An antibody Fv against a DUF3617 family protein from Agrobacterium

The surface that this Fv covered on its target, an Agrobacterium DUF3617 family protein, consisted mainly of strands and loops, with acidic side chains set among aromatic and aliphatic ones. All structures were computer models of the complex, and all binding outcomes were predicted from them rather than measured.

Target sequence: MGYLKTTVAVAAFSLVFVGTFASANEDSILGTWRGKYAESCKAVEDVTTEHFIKIGKNKTIGYEGECDVIRQTKKQGVHELQILCEAEGETVRDTLKIKVFSRDQISINGETYDRCK

Starting Fv: VH: QVQLVQSGAEVKKPGSSVKVSCKASGGSSSGRIFGWVRQAPGQGLEWVGSVVLLFGKANYARKFQGRVTITADKSSNIAYMELTSLRFEDTAVYYCARRLRSRSQSFFSPGGSSTFVWGQGTTVTVSS VL: QSALTQPPSASGSPGQSVTISCTGTYNDPGEGDRFSWYQQHAGKVPKLMIFEDSKRPSGVPDRFSGSKSGNTASLTVSGLQAEDEADYYCSSKDENRAVIVFGGGTKLTVL

The two are predicted to dock like this:
């Protein structure tokens, strides 16, 4: 007459573990990212390399200027940013296809970038 | 079409200073980088320095550190190079150059179809 | 600081290929430096022919090609034409210190 009270407590701990581990790190593309030719984040900070991008919510910032993010979609794990840039007095449209490999590593249009902290 | 027009020839004494201007015209003010290159008579090209307009960041060749200042006025689209403590070996043609960004290229991939536009050059003669 | 060494002259006949070398004096295996090539006709301003070792600006014929191996960059001009007669300068850019160095130049003669 005492077997029915011990089976309920075990199931609750399994749900908490799965929920907290899976969702936090894979979707953020925001931050400062250095390309393969930038050997350090110091070079990005000092603007002695051109191989970087800062991705913000509404803007991207690079060596030669800024672009507006006019649309962001996510399709099959790939972020697509539609950006609008000014170049030589003209408006230029570009698409960034971004794959997230980890919290600190992405690719942009097939090129690998590492996060600067 | 972007054109770079530089200030006129200068004759200077040793120990004085020169300031050369470079105005971009016929295009937008969205130019990002102005570079300065000199060429002494019968000699090759020598980089002096550059300025990145978005960040206001200038970088100089080591031999000119402390004697050169490169600036740009974004509103007038004019870049300047000032060289102080002039020496006889500073006699050269001074070119400005500006990297143009191709509209068909990724914004973050430098170059692909980038083009440089060069000014006509400014002759600086250092003589006593 | 490192200098870039180029041969002072090179020559070829129309239709041939000519390769101009550009070697750093500094024994870095070429990581971090990006090479460019400029063409300068007599009395004219320089023109960018190659950047980032091997990339060609729009409007530069594909008979101009660049490569890099270690600290040596090479410009190859294939299908040589009379209009290719000019001075050619290499440059290197340290992508992490924004330092640029030019070579001494090579006078290319078309025979």
């Amino acid at each position: 007459m005492g077997y029915l009270k011990t089976t309920v407590a075990v199931a609750a701990f399994s749900l908490v573990f799965v929920g907290t581990f899976a969702s936090a790190n894979e979707d953020s593309i925001l931050g400062t990212w250095r390309g393969k030719y930038a050997e350090s984040c110091k070079a990005v900070e000092d603007v002695t390399t051109e191989h970087f991008i800062k991705i913000g919510k509404n803007k991207t910032i690079g060596y030669e200027g800024e672009c507006d993010v006019i649309r962001q979609t996510k399709k099959q794990g790939v972020h697509e940013l539609q950006i609008l840039c000014e170049a030589e007095g003209e408006t230029v449209r570009d698409t960034l296809k971004i794959k997230v490999f980890s919290r600190d590593q992405i690719s942009i249009n097939g090129e690998t970038y590492d996060r600067c902290k | 079409q972007v054109q770079l027009v530089q200030s006129g020839a200068e004759v200077k004494k040793p120990g004085s200073s020169v300031k050369v201007s470079c105005k971009a015209s016929g295009g937008s003010s969205s130019g990002r980088i102005f570079g300065w290159v000199r060429q002494a008579p019968g000699q090759g090209l020598e980089w002096v320095g550059s300025v990145v307009l978005l960040f206001g960041k200038a970088n100089y060749a080591r031999k000119f550190q402390g004697r050169v200042t490169i600036t740009a006025d974004k509103s007038s689209n004019i870049a300047y190079m000032e060289l102080t403590s002039l020496r006889f070996e500073d006699t050269a043609v001074y070119y400005c150059a500006r990297r143009l960004r191709s509209r068909s290229q990724s914004f973050f991939s430098p170059g692909g179809s980038s083009t440089f536009v060069w000014g006509q050059g400014t002759t600086v003669t250092v003589s006593s | 600081q490192s200098a870039l060494t180029q041969p002072p002259s090179a020559s070829g006949s129309p239709g041939q290929s000519v390769t101009i070398s550009c070697t750093g004096t500094y024994n870095d295996p070429g990581e971090g430096d990006r090479f460019s090539w400029y063409q300068q006709h007599a009395g004219k301003v320089p023109k960018l022919m190659i950047f980032e070792d091997s990339k060609r600006p729009s409007g530069v014929p594909d008979r101009f090609s660049g490569s890099k191996s270690g600290n040596t960059a090479s410009l190859t001009v294939s299908g040589l034409q009379a209009e290719d007669e000019a001075d050619y300068y290499c440059s290197s850019k340290d992508e992490n210190r924004a330092v640029i160095v030019f070579g001494g130049g090579t006078k290319l003669t078309v025979l």

The prefixes H: and L: mark the binder's heavy and light chains, target residues have no prefix, and numbering runs sequentially along each chain. Each mutant was made from the baseline, the best design up to that point, and compared with it. Substitutions were carried forward only where stated.

The first mutant combined H:L100K and H:R103G in CDR-H3, where the leucine lay against E88 and the arginine formed a salt bridge with E90. Predicted binding was essentially unchanged. The lysine still met E88, while the glycine made no lasting contact, suggesting that the bridge was dispensable here or its loss was offset.

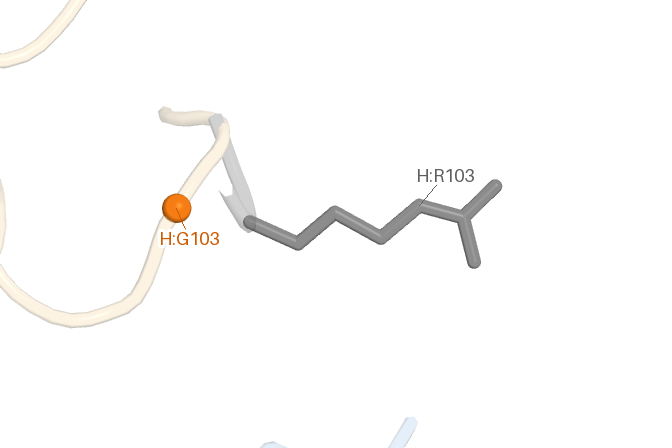
H:R103G, with no target residue near enough to draw; close-ups show old side chains in gray, new ones in orange and target residues in blue. Dashes in these pictures mark polar contacts in a single prediction; only those that persist from model to model count as bonds in the text.

H:R101N and L:N96V replaced an arginine whose backbone hydrogen-bonded to E88 and a CDR-L3 asparagine bonded to Y37, E39 and T48. The mutant was a poorer predicted binder. H:N101 disengaged, and the valine, whose side chain cannot form hydrogen bonds, merely rested on E39. Either loss could have been responsible.

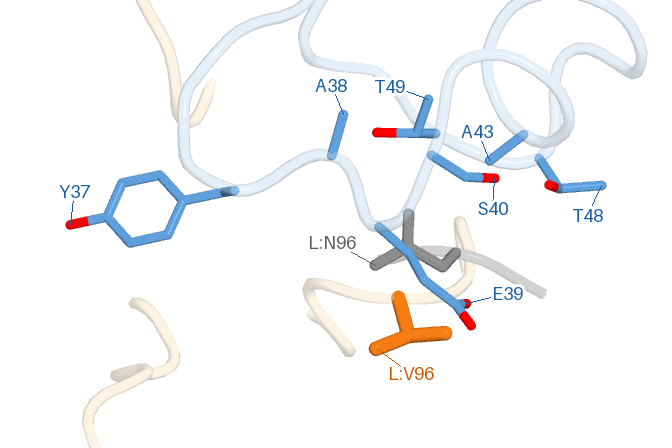
L:N96V beside Y37, E39 and T48.

H:N59L, at a CDR-H2 position grazing V47 and T48, came with H:R101K beside E88. Binding was predicted to weaken. The leucine remained peripheral and the lysine kept the backbone bond to E88, so the contacts offered no clear explanation.

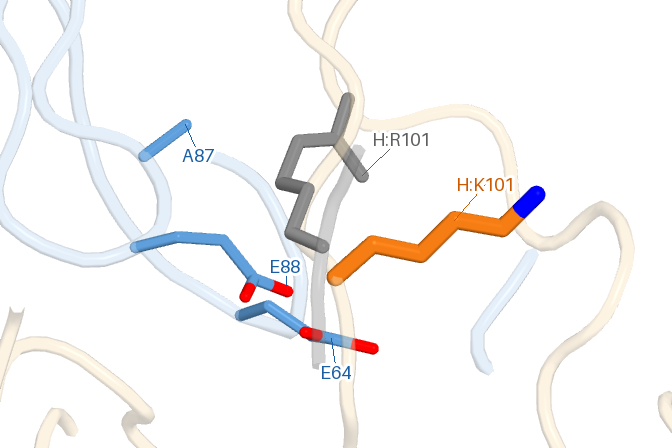
H:R101K beside E64, A87 and E88.

H:R99P, H:R101Y and L:R34Y removed arginines that respectively bridged to E50 and E64, bonded to E88 and leaned on Y37. By the model, this mutant was less likely to bind. The pose shifted, the proline lost both bridges, and the tyrosines only skimmed the target. Stripping positive charge from a binder facing an acidic surface may have contributed.

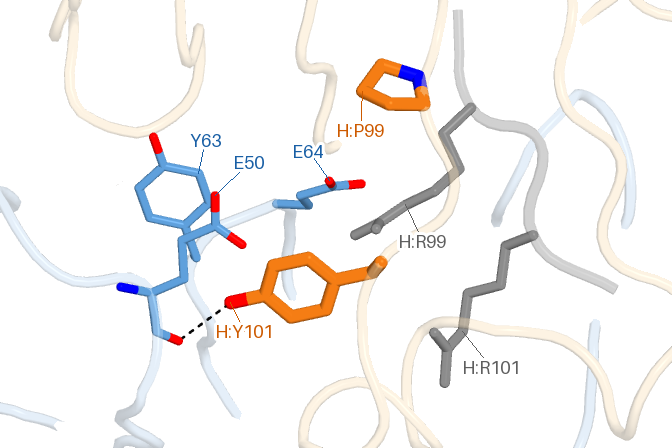
H:R101Y and H:R99P near E50, Y63 and E64.

H:R103K altered the partner of E90, while L:E95I replaced a glutamate that bonded to T49 and H51 but lay close to E50. The pair was predicted to bind more tightly and entered the baseline. The lysine kept the E90 bridge and added contacts with E88 and V92; the isoleucine settled on Y37. Relief of charge repulsion and broader packing were both plausible causes.

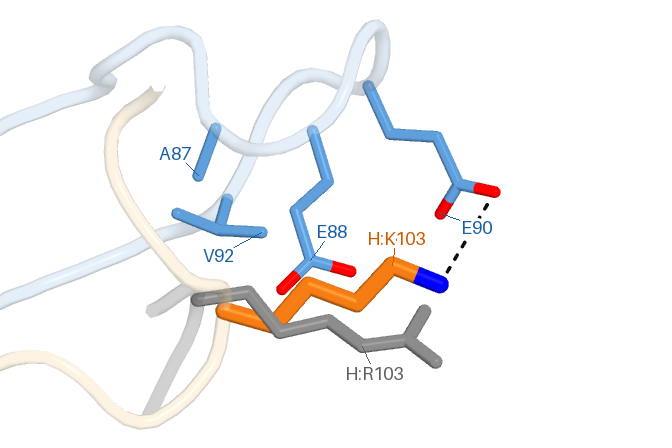
H:R103K among A87, E88, E90 and V92.

H:R101F, H:F107P and H:F108Y were tried together. The arginine touched A87 and E88, H:F107 lay among I53, C67, I83, C85 and L96, and H:F108 met L96 and I108. The set was expected to reduce affinity. H:F101 lost the E88 bond and H:Y108 moved to I53 and I83. The proline, smaller and lacking an amide hydrogen, kept only C67 and C85 and lost a backbone bond to D94, a likely cost.

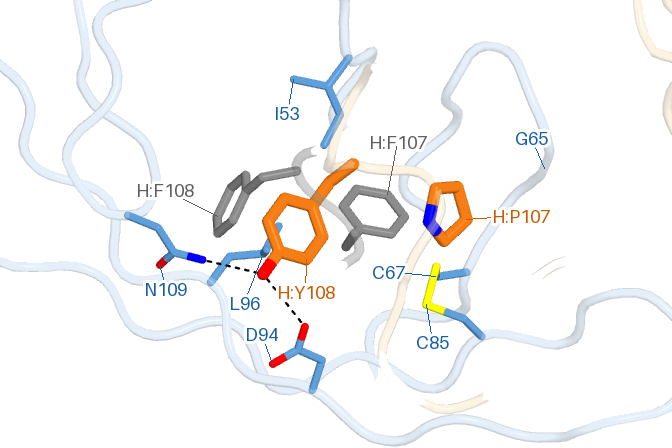
H:F108Y and H:F107P near I53, C67, C85 and D94.

H:F108Y, beside L96 and I108, returned with H:R32Q and L:E31G, whose original residues rested on E64 and G65 and brushed Y37, respectively. This better predicted binder became the baseline. The tyrosine kept L96 and bonded through its backbone to Y113, the glutamine disengaged, and the glycine stayed marginal. H:R101 gained bonds to the E66 and E86 backbones, so the benefit may have been partly indirect.

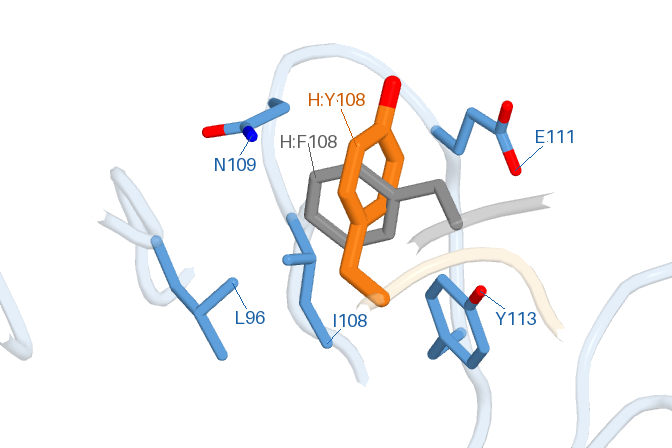
H:F108Y beside L96, I108 and Y113.

H:G31S, H:R99Q and H:S113R all surrounded E64: the glycine grazed it, the arginine bridged to it and E50, and the serine hydrogen-bonded to it. Weaker binding was predicted. H:S31 remained marginal and H:Q99 lost both bridges, for which a new bridge from H:R113 to E64 apparently did not compensate.

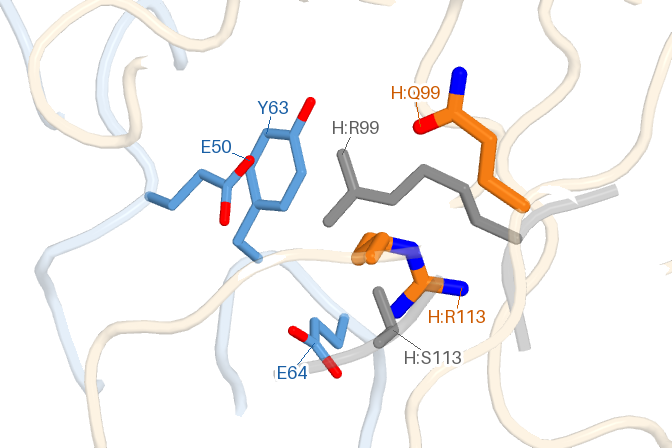
H:S113R and H:R99Q near E50, Y63 and E64.

H:F107W enlarged a ring seated on C85, A87, V92 and D94, and H:G112D replaced a glycine whose backbone bonded to E64. The result was a far poorer predicted binder. The tryptophan contacted only C67, the aspartate held nothing, and H:R101 lost its bonds to E66 and E86. Excess bulk or added negative charge could have displaced the loop.

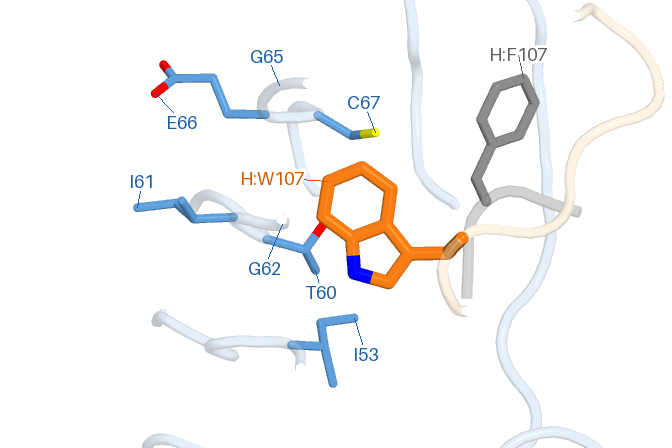
H:F107W near I53, G65 and C67.

H:L54V, H:N59V and L:R97L changed a leucine lying on G65 and E66, an asparagine now bonded to the V47 backbone, and an arginine skimming T48. The model made this mutant far less likely to bind. H:V54 and L:L97 kept their neighbors, but H:V59 lost its bond and H:R101 again released E66 and E86. These polar losses may explain part of the decline.

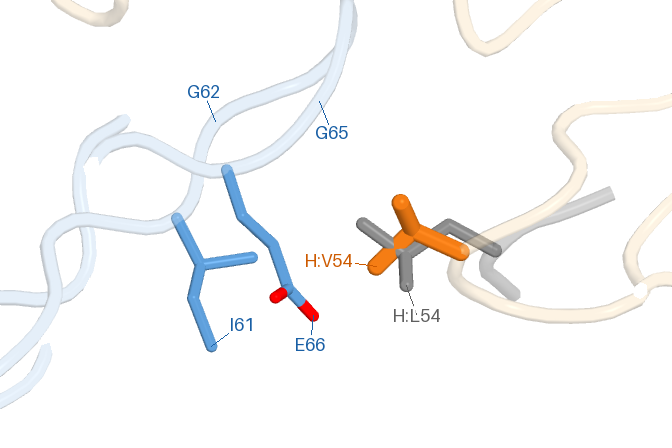
H:L54V beside G65 and E66.

H:L54N, H:R99N and H:Y108W altered the contact with G65 and E66, the bridges to E50 and E64, and the ring on L96. Expected affinity stayed about level. The bridges vanished, but H:N54 hydrogen-bonded to E66 and the tryptophan spread across L96, I108, N109 and E111, so gains may have balanced losses.

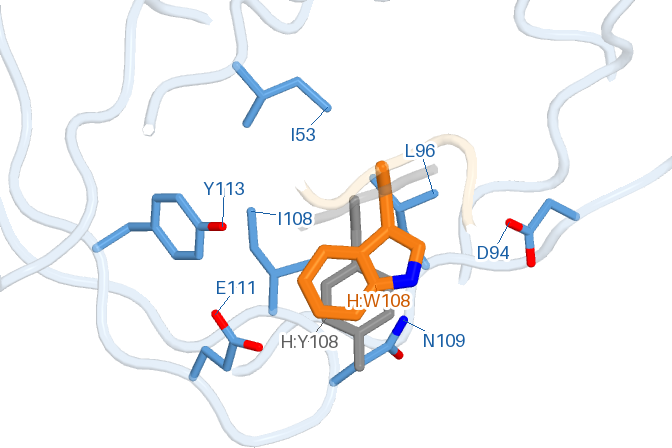
H:Y108W among L96, I108, N109 and E111.

H:N59M and H:S113N replaced the hydrogen-bond partners of V47 and E64, respectively. The mutant was predicted to bind more weakly. The methionine lay against T48 and the asparagine hardly reached E64, a seemingly poor exchange of hydrogen bonds for packing.

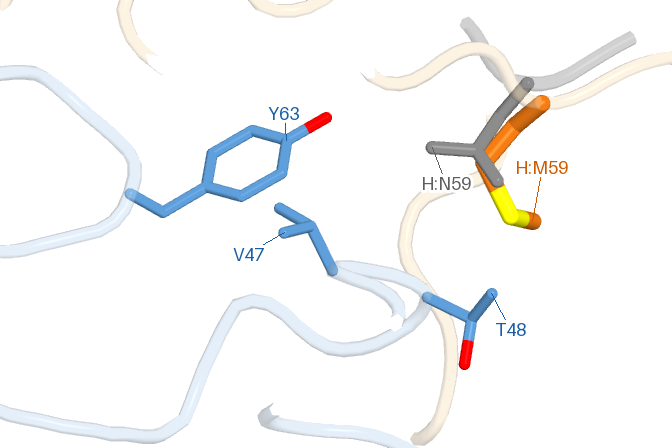
H:N59M near V47, T48 and Y63.

H:V52I enlarged a side chain resting on Y63, while L:S58N changed one at the fringe of E88. Together they were expected to reduce affinity. The isoleucine retained Y63 and the asparagine made no persistent contact, small differences that left the result unexplained.

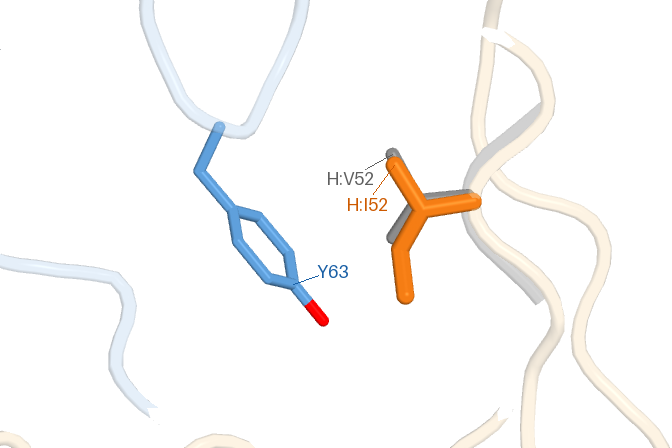
H:V52I beside Y63.

H:F55L removed a ring that covered V47, F52, I61 and G62, and L:S58Q again changed the serine near E88. Binding became less likely, by the model. The glutamine stayed peripheral and the leucine reached only V47 and F52, pointing to reduced hydrophobic coverage as a probable cause.

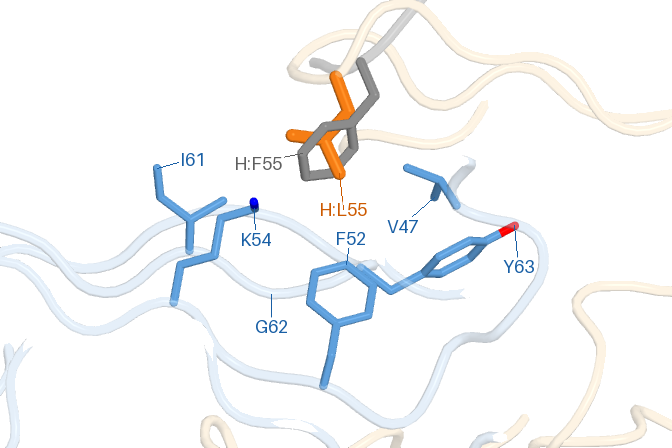
H:F55L among V47, F52, I61 and G62.

H:S30H, H:K103N and H:G112E replaced a disengaged serine, the lysine bridging to E90 and the glycine bonded to E64. Much weaker binding was predicted. The histidine found E86, but both bridge and bond disappeared. As with H:G112D, an acid near E64 may have been repelled, although neither substitution was tested alone.

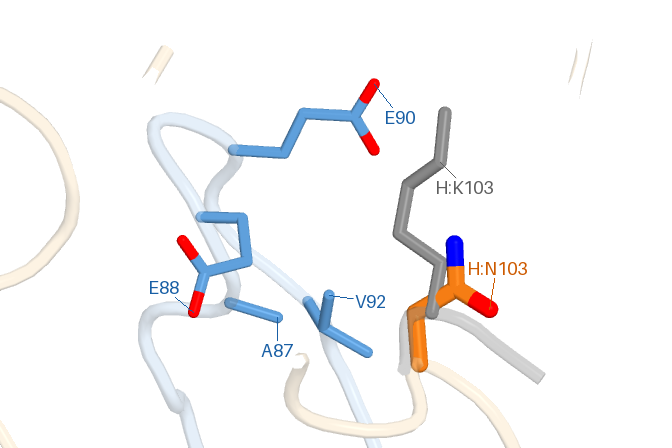
H:K103N near A87, E88, E90 and V92.

H:R101Q, H:Q105R and L:N96S changed residues hydrogen-bonded, respectively, to E66, E86 and E88, to E64, and to Y37 and T49. The combination was expected to enhance affinity and became the baseline. H:Q101 bonded to the E64 and E88 backbones, H:R105 only grazed D94, and L:S96 rested on Y37. Nearby, H:S106 gained a bond to D94. A better-seated CDR-H3 was a possible cause, but no single substitution could be credited.

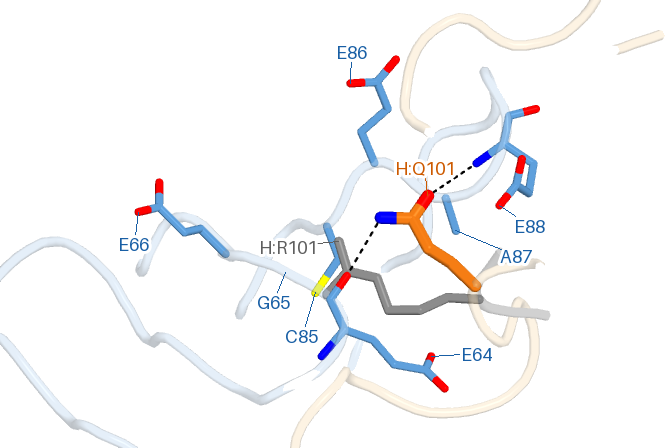
H:R101Q among E64, A87 and E88.

That mutant was the best design overall and a far better predicted binder than the starting Fv. It carried H:R32Q, H:R101Q, H:R103K, H:Q105R, H:F108Y, L:E31G, L:E95I and L:N96S.

Final Fv: VH: QVQLVQSGAEVKKPGSSVKVSCKASGGSSSGQIFGWVRQAPGQGLEWVGSVVLLFGKANYARKFQGRVTITADKSSNIAYMELTSLRFEDTAVYYCARRLQSKSRSFYSPGGSSTFVWGQGTTVTVSS VL: QSALTQPPSASGSPGQSVTISCTGTYNDPGGGDRFSWYQQHAGKVPKLMIFEDSKRPSGVPDRFSGSKSGNTASLTVSGLQAEDEADYYCSSKDISRAVIVFGGGTKLTVL

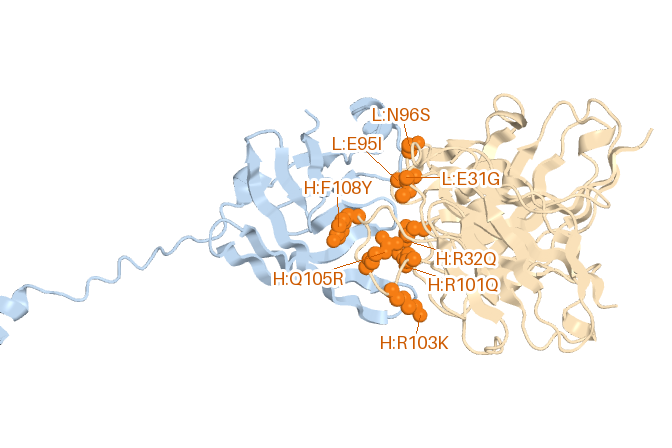
The final complex, with the target pale blue, the binder pale orange and the substituted side chains as orange spheres.

The predictions favored aromatic side chains over the target's nonpolar patches: H:F55 on V47, F52 and I61, H:F107 on C67 and C85, and H:Y108 on I53, L96 and I108, where tryptophan also appeared tolerable. Around them, positive charges met the glutamates, with H:R98 at E88, H:R99 at E50 and E64, H:K103 at E90 and L:K93 at E50. Neutral residues completed the preferred interface, with H:Q101 bonding to target backbone and L:I95 replacing an acid beside E50.

Because substitutions always came in groups, the cautions remained inferences. The predictions disfavored designs with an acid in place of H:G112, a smaller side chain for H:F55, proline or tryptophan for H:F107, nonpolar replacements for H:N59, or larger ones for H:S113.